A phenylalanine sits on a β-strand of the target, an aldehyde-activating protein from Erythrobacteraceae, in a patch that mixes methionines and valines with charged side chains. The binder is a 120-residue nanobody with three variable loops, CDR1 to CDR3.

Target sequence: MSYRSTCHCGTISATVSGDLPAEAMTCNCSICRRKGTVLHFVSSDEAALDAPTDKLGDYTFNKDAIHHHFCMVCGCTPFATGTDPQGNEMVAVNLRCVPECDLDQLKLTTVDGASF

Starting binder: QVQLQESGGGLVQAGGSLRLSCAASGSTSGIFMMGWYRQAPGKEREFVAGIFFFGGTKYADSVKGRFTISRDNDTVYLQMNSLKPEDTAVYYCAAGRKGGGFDEGSFQYWGQGTQVTVSS

The predicted pose of the binder on its target:
């Protein structure tokens, strides 16, 4: 089983191994509250990213380890990427960009990230 | 394979403090969230506190303001202040490689637990 998170125009996407998740995270940090992202984290070996480098936006702020990606054509945010302290890559999948995901049935956890 | 070892439990009087530690060993790369659960006799195991690799935290309402979760590499800590008899429980450390929250199913690795007893 797999599912895809895609921007509206289809230019950037992530294909994720496994079943649709039943839970997701929201964060109260300044960028997440503006974007309204609904995130599910997987290791990078479970996600295949298809994003032309000249169409993949990349926003970071502060010294955090998270790259907030966006489609430079349509502006949607299907995924973000990050690294743990040991250098292992992981993918935050924005479930708002997964058409088959029923957002109303997700169990949401809000984490406190306001100090970032 | 990841092993989690809790320490720091014990007996303390109400109003006192304890600091729990949980050390992760083995194949610890890719662990991006850790947390604490507790189980009192005759009750279901409940979430206490969790932390993501980027430092984002969540607390159960019953401990908010009294407990602080923190992380230093592969070790997670729970500072427990102003302890009450209802905090008496076995405290379990947990770690996960995938998920979007701190449900029990989001954690793939669990410690054996450490007893915290708060006397009145």
């Amino acid at each position: 089983m797999s599912y895809r998170s895609t921007c509206h125009c289809g230019t950037i996407s992530a294909t994720v191994s496994g079943d649709l998740p039943a839970e997701a995270m929201t964060c109260n940090c300044s960028i997440c509250r503006r974007k309204g992202t609904v995130l599910h984290f997987v290791s990078s070996d479970e996600a295949a990213l298809d994003a032309p480098t000249d169409k993949l936006g990349d926003y970071t702020f502060n010294k955090d380890a998270i790259h907030h990606h966006f489609c430079m054509v349509c502006g949607c945010t299907p995924f973000a990427t990050g690294t743990d302290p040991q250098g292992n890559e992981m993918v935050a999948v924005n479930l708002r960009c997964v058409p088959e995901c029923d957002l109303d049935q997700l169990k949401l956890t809000t984490v406190d990230g306001a100090s970032f | 394979q990841v092993q989690l070892q809790e320490s720091g439990g014990g007996l303390v009087q109400a109003g006192g403090s304890l600091r729990l530690s949980c050390a992760a060993s083995g194949s610890t790369s890719g662990i991006f969230m850790m947390g604490w659960y507790r189980q009192a006799p005759g009750k279901e195991r409940e979430f206490v506190a969790g932390i993501f690799f980027f430092g984002g935290t969540k607390y159960a309402d019953s401990v908010k303001g009294r407990f602080t979760i923190s992380r230093d590499n592969d070790t997670v800590y729970l500072q427990m202040n102003s302890l009450k008899p209802e905090d008496t429980a076995v405290y379990y450390c947990a770690a996960g490689r995938k998920g979007g929250g701190f449900d029990e199913g989001s954690f793939q690795y669990w410690g054996q637990g450490t007893q915290v007893t708060v006397s009145s």

All structures and binding effects here are inferred by computation, not observed. Numbering runs sequentially along each chain rather than following an antibody scheme. Each variant mutates the best binder so far, called the template, and is compared with it.

## Variant 1: F32L

F32L shrinks a CDR1 side chain whose contacts are unknown, since the starting binder cannot be placed reliably. Introduced into the binder, it improves predicted affinity and is kept. L32 rests against target F41, V42 and M90, where a leucine may fit more easily than a rigid ring.

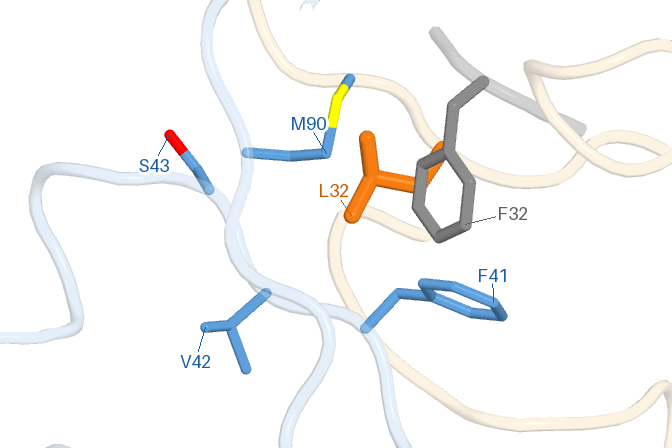
F32L beside target F41, V42 and M90, with the old side chain gray, the new one orange and target residues blue. In every panel, a dashed line is a polar contact in that particular model; the text goes by what most predictions agree on, which may be fewer bonds.

## Variant 2: K58D/D103L

In CDR2, K58 touches target T109. In CDR3, D103 forms a salt bridge with target K107 but lies near the like-charged target E23. Predicted binding by K58D/D103L surpasses the template's, and both mutations carry forward. D58 still meets T109, while L103 keeps both neighbours and a backbone hydrogen bond to E23. Relieving repulsion may outweigh losing the salt bridge, though neither mutation is tested alone.

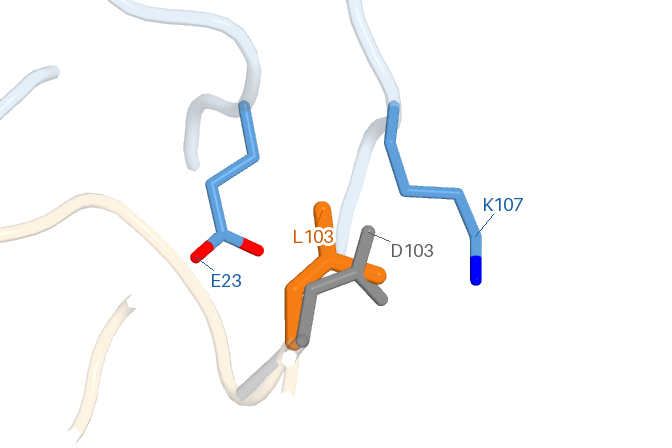
D103L with target E23 and K107.

## Variant 3: S106H

CDR3's S106 hydrogen-bonds to target E23. The prediction for S106H: a large impairment, so serine stays. Histidine only grazes target E23 and H40, suggesting that its ring cannot reproduce the small hydroxyl's bonding geometry.

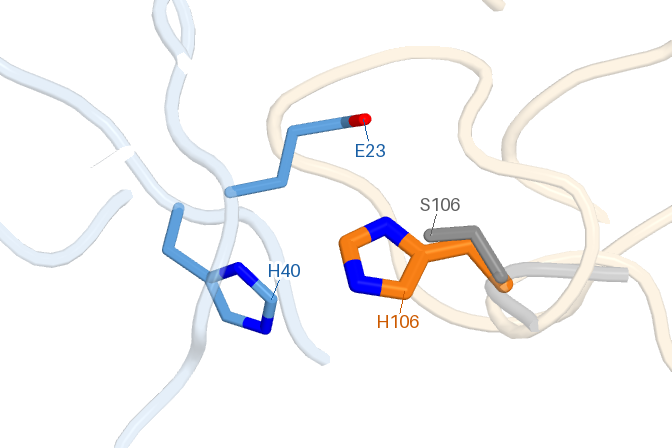
S106H with target E23 and H40.

## Variant 4: I31V/G56N

Binder I31 brushes target D84, and binder G56 brushes target V111 and F116. For modelled binding, I31V/G56N is harmful, and it is dropped. N56 hydrogen-bonds to target S115, and binder R97 gains salt bridges. However, binder F52 and F54 leave target V111, and the polar gains apparently fail to repay the lost packing.

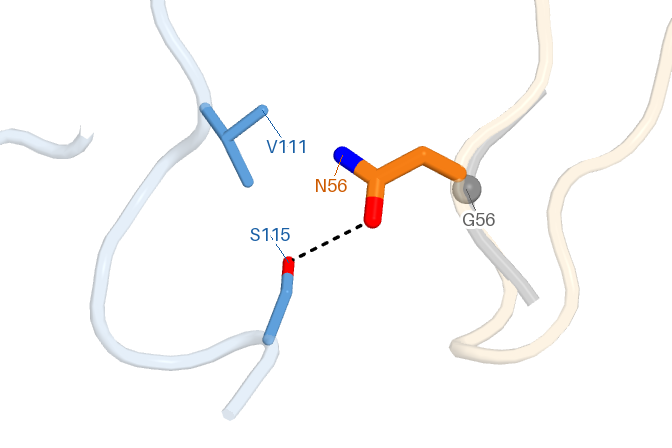
G56N near target V111 and S115, with the old binder laid onto the new pose.

## Variant 5: L32I/G56E

Binder L32 lies against target F41 and V42, while G56 skims target V111 and F116. Introducing L32I/G56E severely compromises predicted affinity, and the template stands. Both new side chains make fuller contact, but binder F52 and F53 lose F41. Either mutation might be displacing these rings.

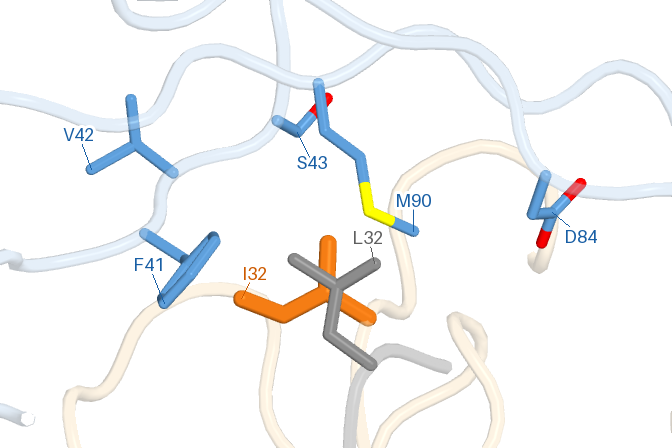
L32I among target F41, V42, S43 and M90.

## Variant 6: K98S

CDR3's K98 touches target V42 and forms a salt bridge with target E46. Computed binding by K98S resembles that of the template, which is retained. Serine keeps the V42 contact without the bridge, so that charge pair probably contributes little overall.

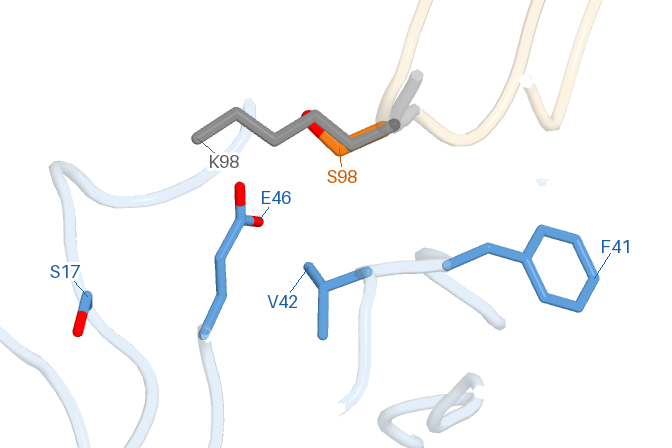
K98S with target V42 and E46.

## Variant 7: D58S/F102Y

Binder D58 and F102 both lean on target T109. The forecast for D58S/F102Y: severe impairment, so neither is kept. Y102 preserves a backbone hydrogen bond to target E23, but both positions lose T109. That loss may be the cost, though it cannot be assigned to one mutation.

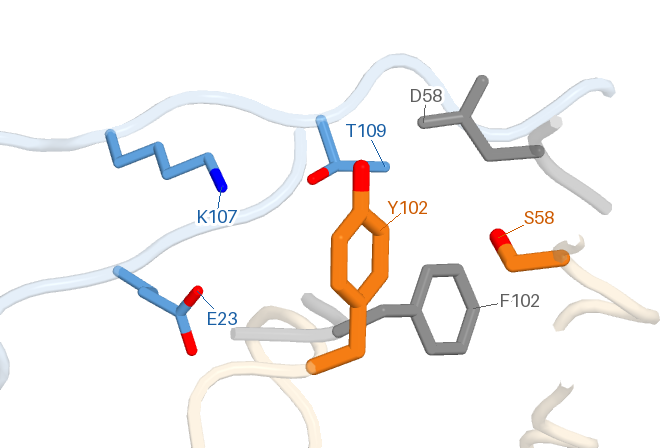
D58S/F102Y with target E23, K107 and T109.

## Variant 8: G99D

CDR3's G99 hydrogen-bonds to target F41, backbone to backbone. For predicted binding, G99D is very harmful, and glycine stays. The variant has no dependable placement. Such close backbone pairing plausibly leaves little room for a side chain, especially a charged one.

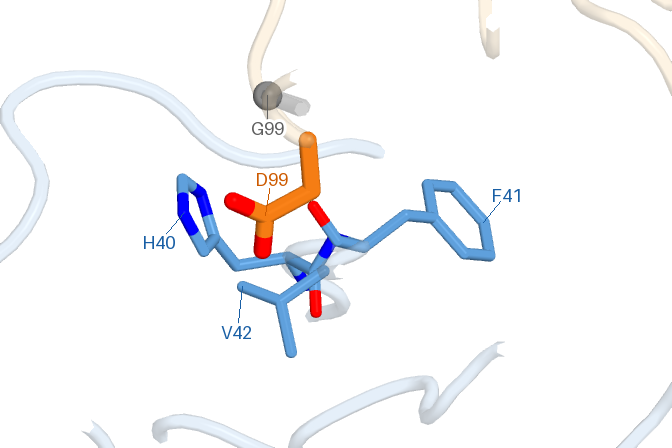
G99D laid onto the earlier design's pose, beside target H40, F41 and V42.

## Variant 9: G55D/G100A

Binder G55 grazes target F116, and binder G100 pairs with the backbone of target M25. Introduced together, G55D/G100A compromise expected affinity and are discarded. A100 touches target E23, A24 and M25, but the backbone pairing disappears, as does binder F102's bond to E23. Even a methyl group may disturb this loop, although D55, without lasting contacts, could also contribute.

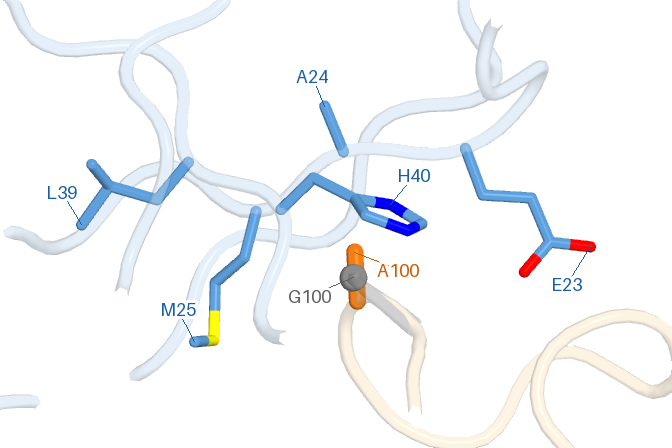
G100A with target E23, A24 and M25.

## Variant 10: L32F/K98E

This pair restores phenylalanine where L32 meets target F41 and V42, and reverses the charge facing target E46. Modelled binding by L32F/K98E trails far behind the template, which stands. E98 now sits near a like charge, and binder F52 and F53 lose F41. Repulsion and crowding by F32 are both plausible causes.

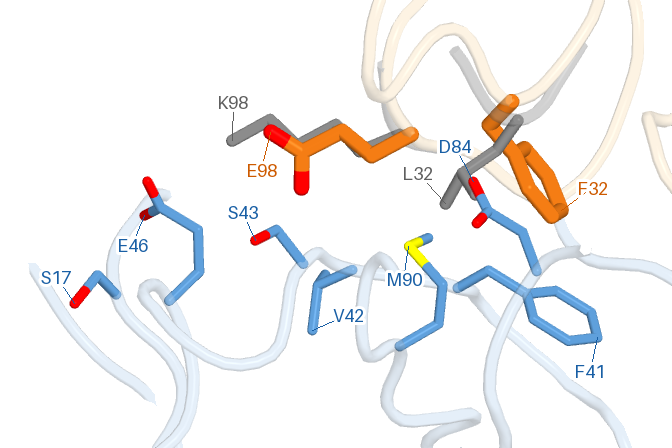
L32F/K98E with target F41, V42, E46 and M90.

## Variant 11: F54D/G56R

CDR2's F54 nestles among target M25, F41, V111 and F116, and nearby G56 skims the last two. F54D/G56R on the target: a large predicted impairment, and the pair is dropped. No reliable complex emerges. Putting a charge into that hydrophobic cluster is probably costly, though the arginine may share responsibility.

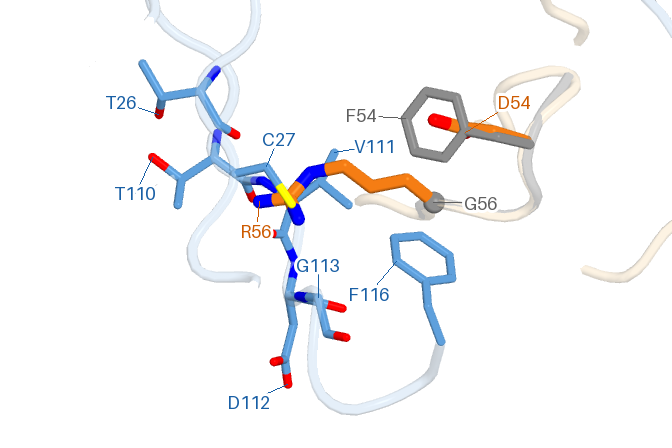
F54D/G56R laid onto the earlier design's pose, near target V111 and F116.

## Variant 12: G56I/L103V

Binder G56 lightly touches target V111 and F116, while binder L103 lies against target E23 and K107. For computed binding, G56I/L103V is harmful and is not kept. I56 makes firmer contact, but binder F54 loses target M25 and F41, and V103 lacks the backbone bond to E23. Either β-branched residue might distort its loop.

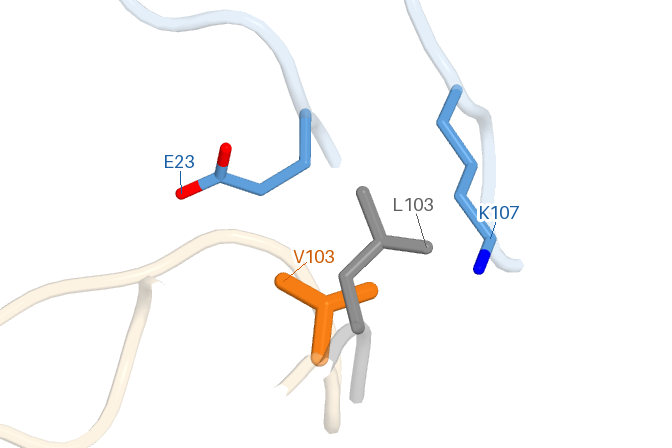
L103V with target E23 and K107.

## Variant 13: M33I/R97K

Binder M33 has no persistent target contact, and binder R97 only brushes target S43. Introducing M33I/R97K improves predicted affinity, making this the template. The contacts are essentially unchanged and do not explain the gain.

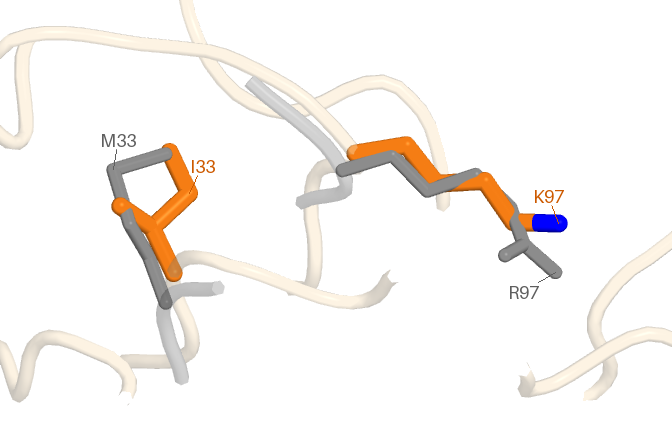
M33I/R97K, with no target residue close enough to draw.

## Variant 14: K98S

In the new template, K98 still meets target V42 and E46. Predicted binding by K98S again resembles the template's, and lysine stays. Serine keeps V42 and gives up E46, reinforcing the inference that this salt bridge is dispensable.

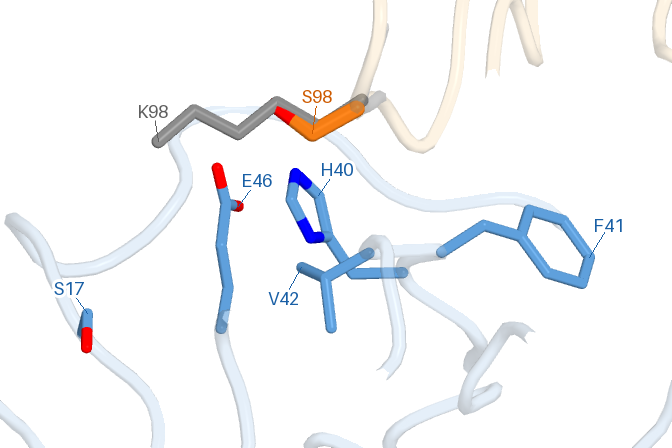
K98S beside target F41, V42 and E46.

## Variant 15: G55Y/G99Y

Binder G55 skims target F116, and binder G99 pairs with target F41's backbone. The prediction for G55Y/G99Y: severe impairment, so both glycines remain. Y55 makes only glancing contacts. Y99 keeps the backbone bond and presses against target M25 and F41, while binder F52 loses M25 and binder F53 loses F41. The added ring may compete for surface that CDR2 already covers.

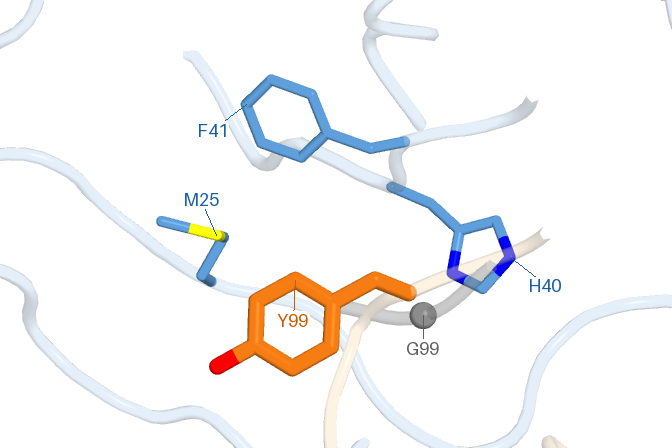
G99Y with target M25, H40 and F41.

## Variant 16: G55R/L103A

Binder G55 lies at the edge of target F116, while binder L103 contacts target E23 and K107. For expected binding, G55R/L103A is very harmful and is discarded. The binder cannot be placed with confidence. Lost leucine packing, a bulky arginine in CDR2, or both could be responsible.

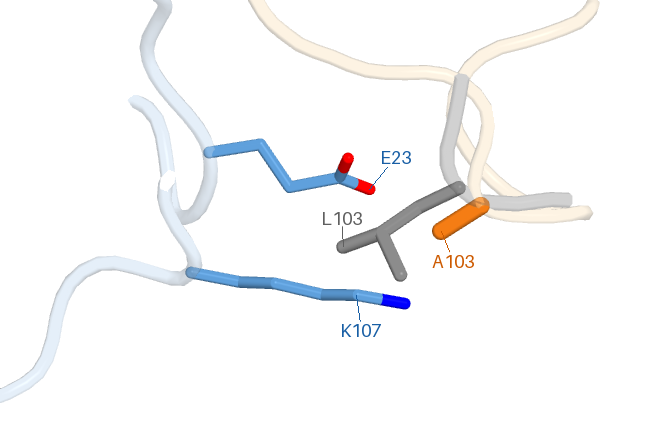
L103A with target E23 and K107.

## Variant 17: F107M

CDR3's F107 makes no sustained contact with the target. Introduced into the binder, F107M improves computed affinity and is kept. Methionine has no lasting contact either, but binder F52 gains target T109, which suggests an indirect effect on how the loops settle.

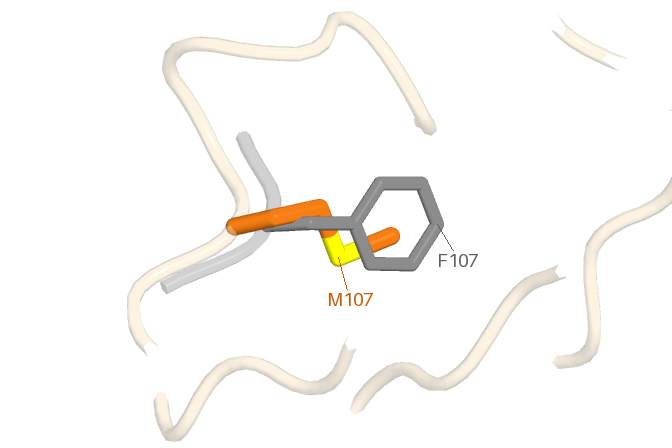
F107M, with no target residue near enough to draw.

## What this target wants

The best design is variant 17, which carries F32L/M33I/K58D/R97K/D103L/F107M. It has a confidently modelled interface and is predicted to bind far better than the start.

Final binder: QVQLQESGGGLVQAGGSLRLSCAASGSTSGILIMGWYRQAPGKEREFVAGIFFFGGTDYADSVKGRFTISRDNDTVYLQMNSLKPEDTAVYYCAAGKKGGGFLEGSMQYWGQGTQVTVSS

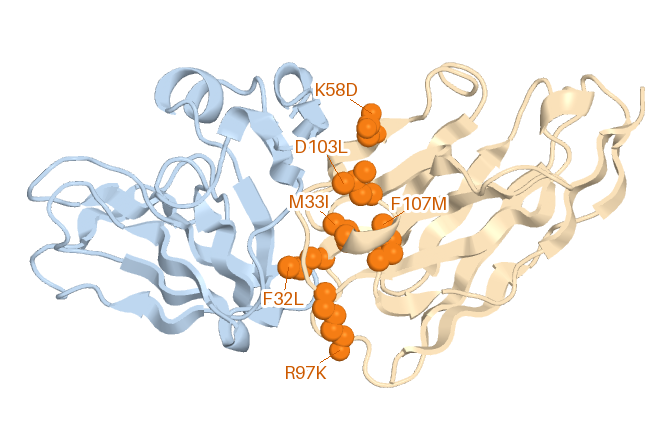
The final complex, with the target pale blue, the binder pale orange and side chains that differ from the start as orange spheres.

The predictions favor a hydrophobic cover over target F41 and its neighbours M25, V42, M90, V111 and F116. The binder supplies this with leucine at 32 and phenylalanines at 52, 53 and 54. Beside them, glycines at 55 and 56 look safest: every variant replacing one fares worse, although each also carries a second mutation.

In CDR3, the predictions favor glycines at 99 and 100, which pair with the backbones of target F41 and M25. Target E23 takes hydrogen bonds from the binder's backbone at 102 and 103 and from a small hydroxyl at 106. Leucine appears to suit 103, offering bulk without negative charge. Elsewhere, binder D58 touches target T109, and framework D74, never varied, hydrogen-bonds to target Q86. Binder position 98 accepts lysine or serine, and positions without direct contact, such as 107, are worth exploring.

The models argue against acidic side chains facing target E23, E46 or the hydrophobic patch, and against added bulk where the backbones meet. They also disfavor new contacts, even salt bridges, that come at the expense of the packing made by the CDR2 rings.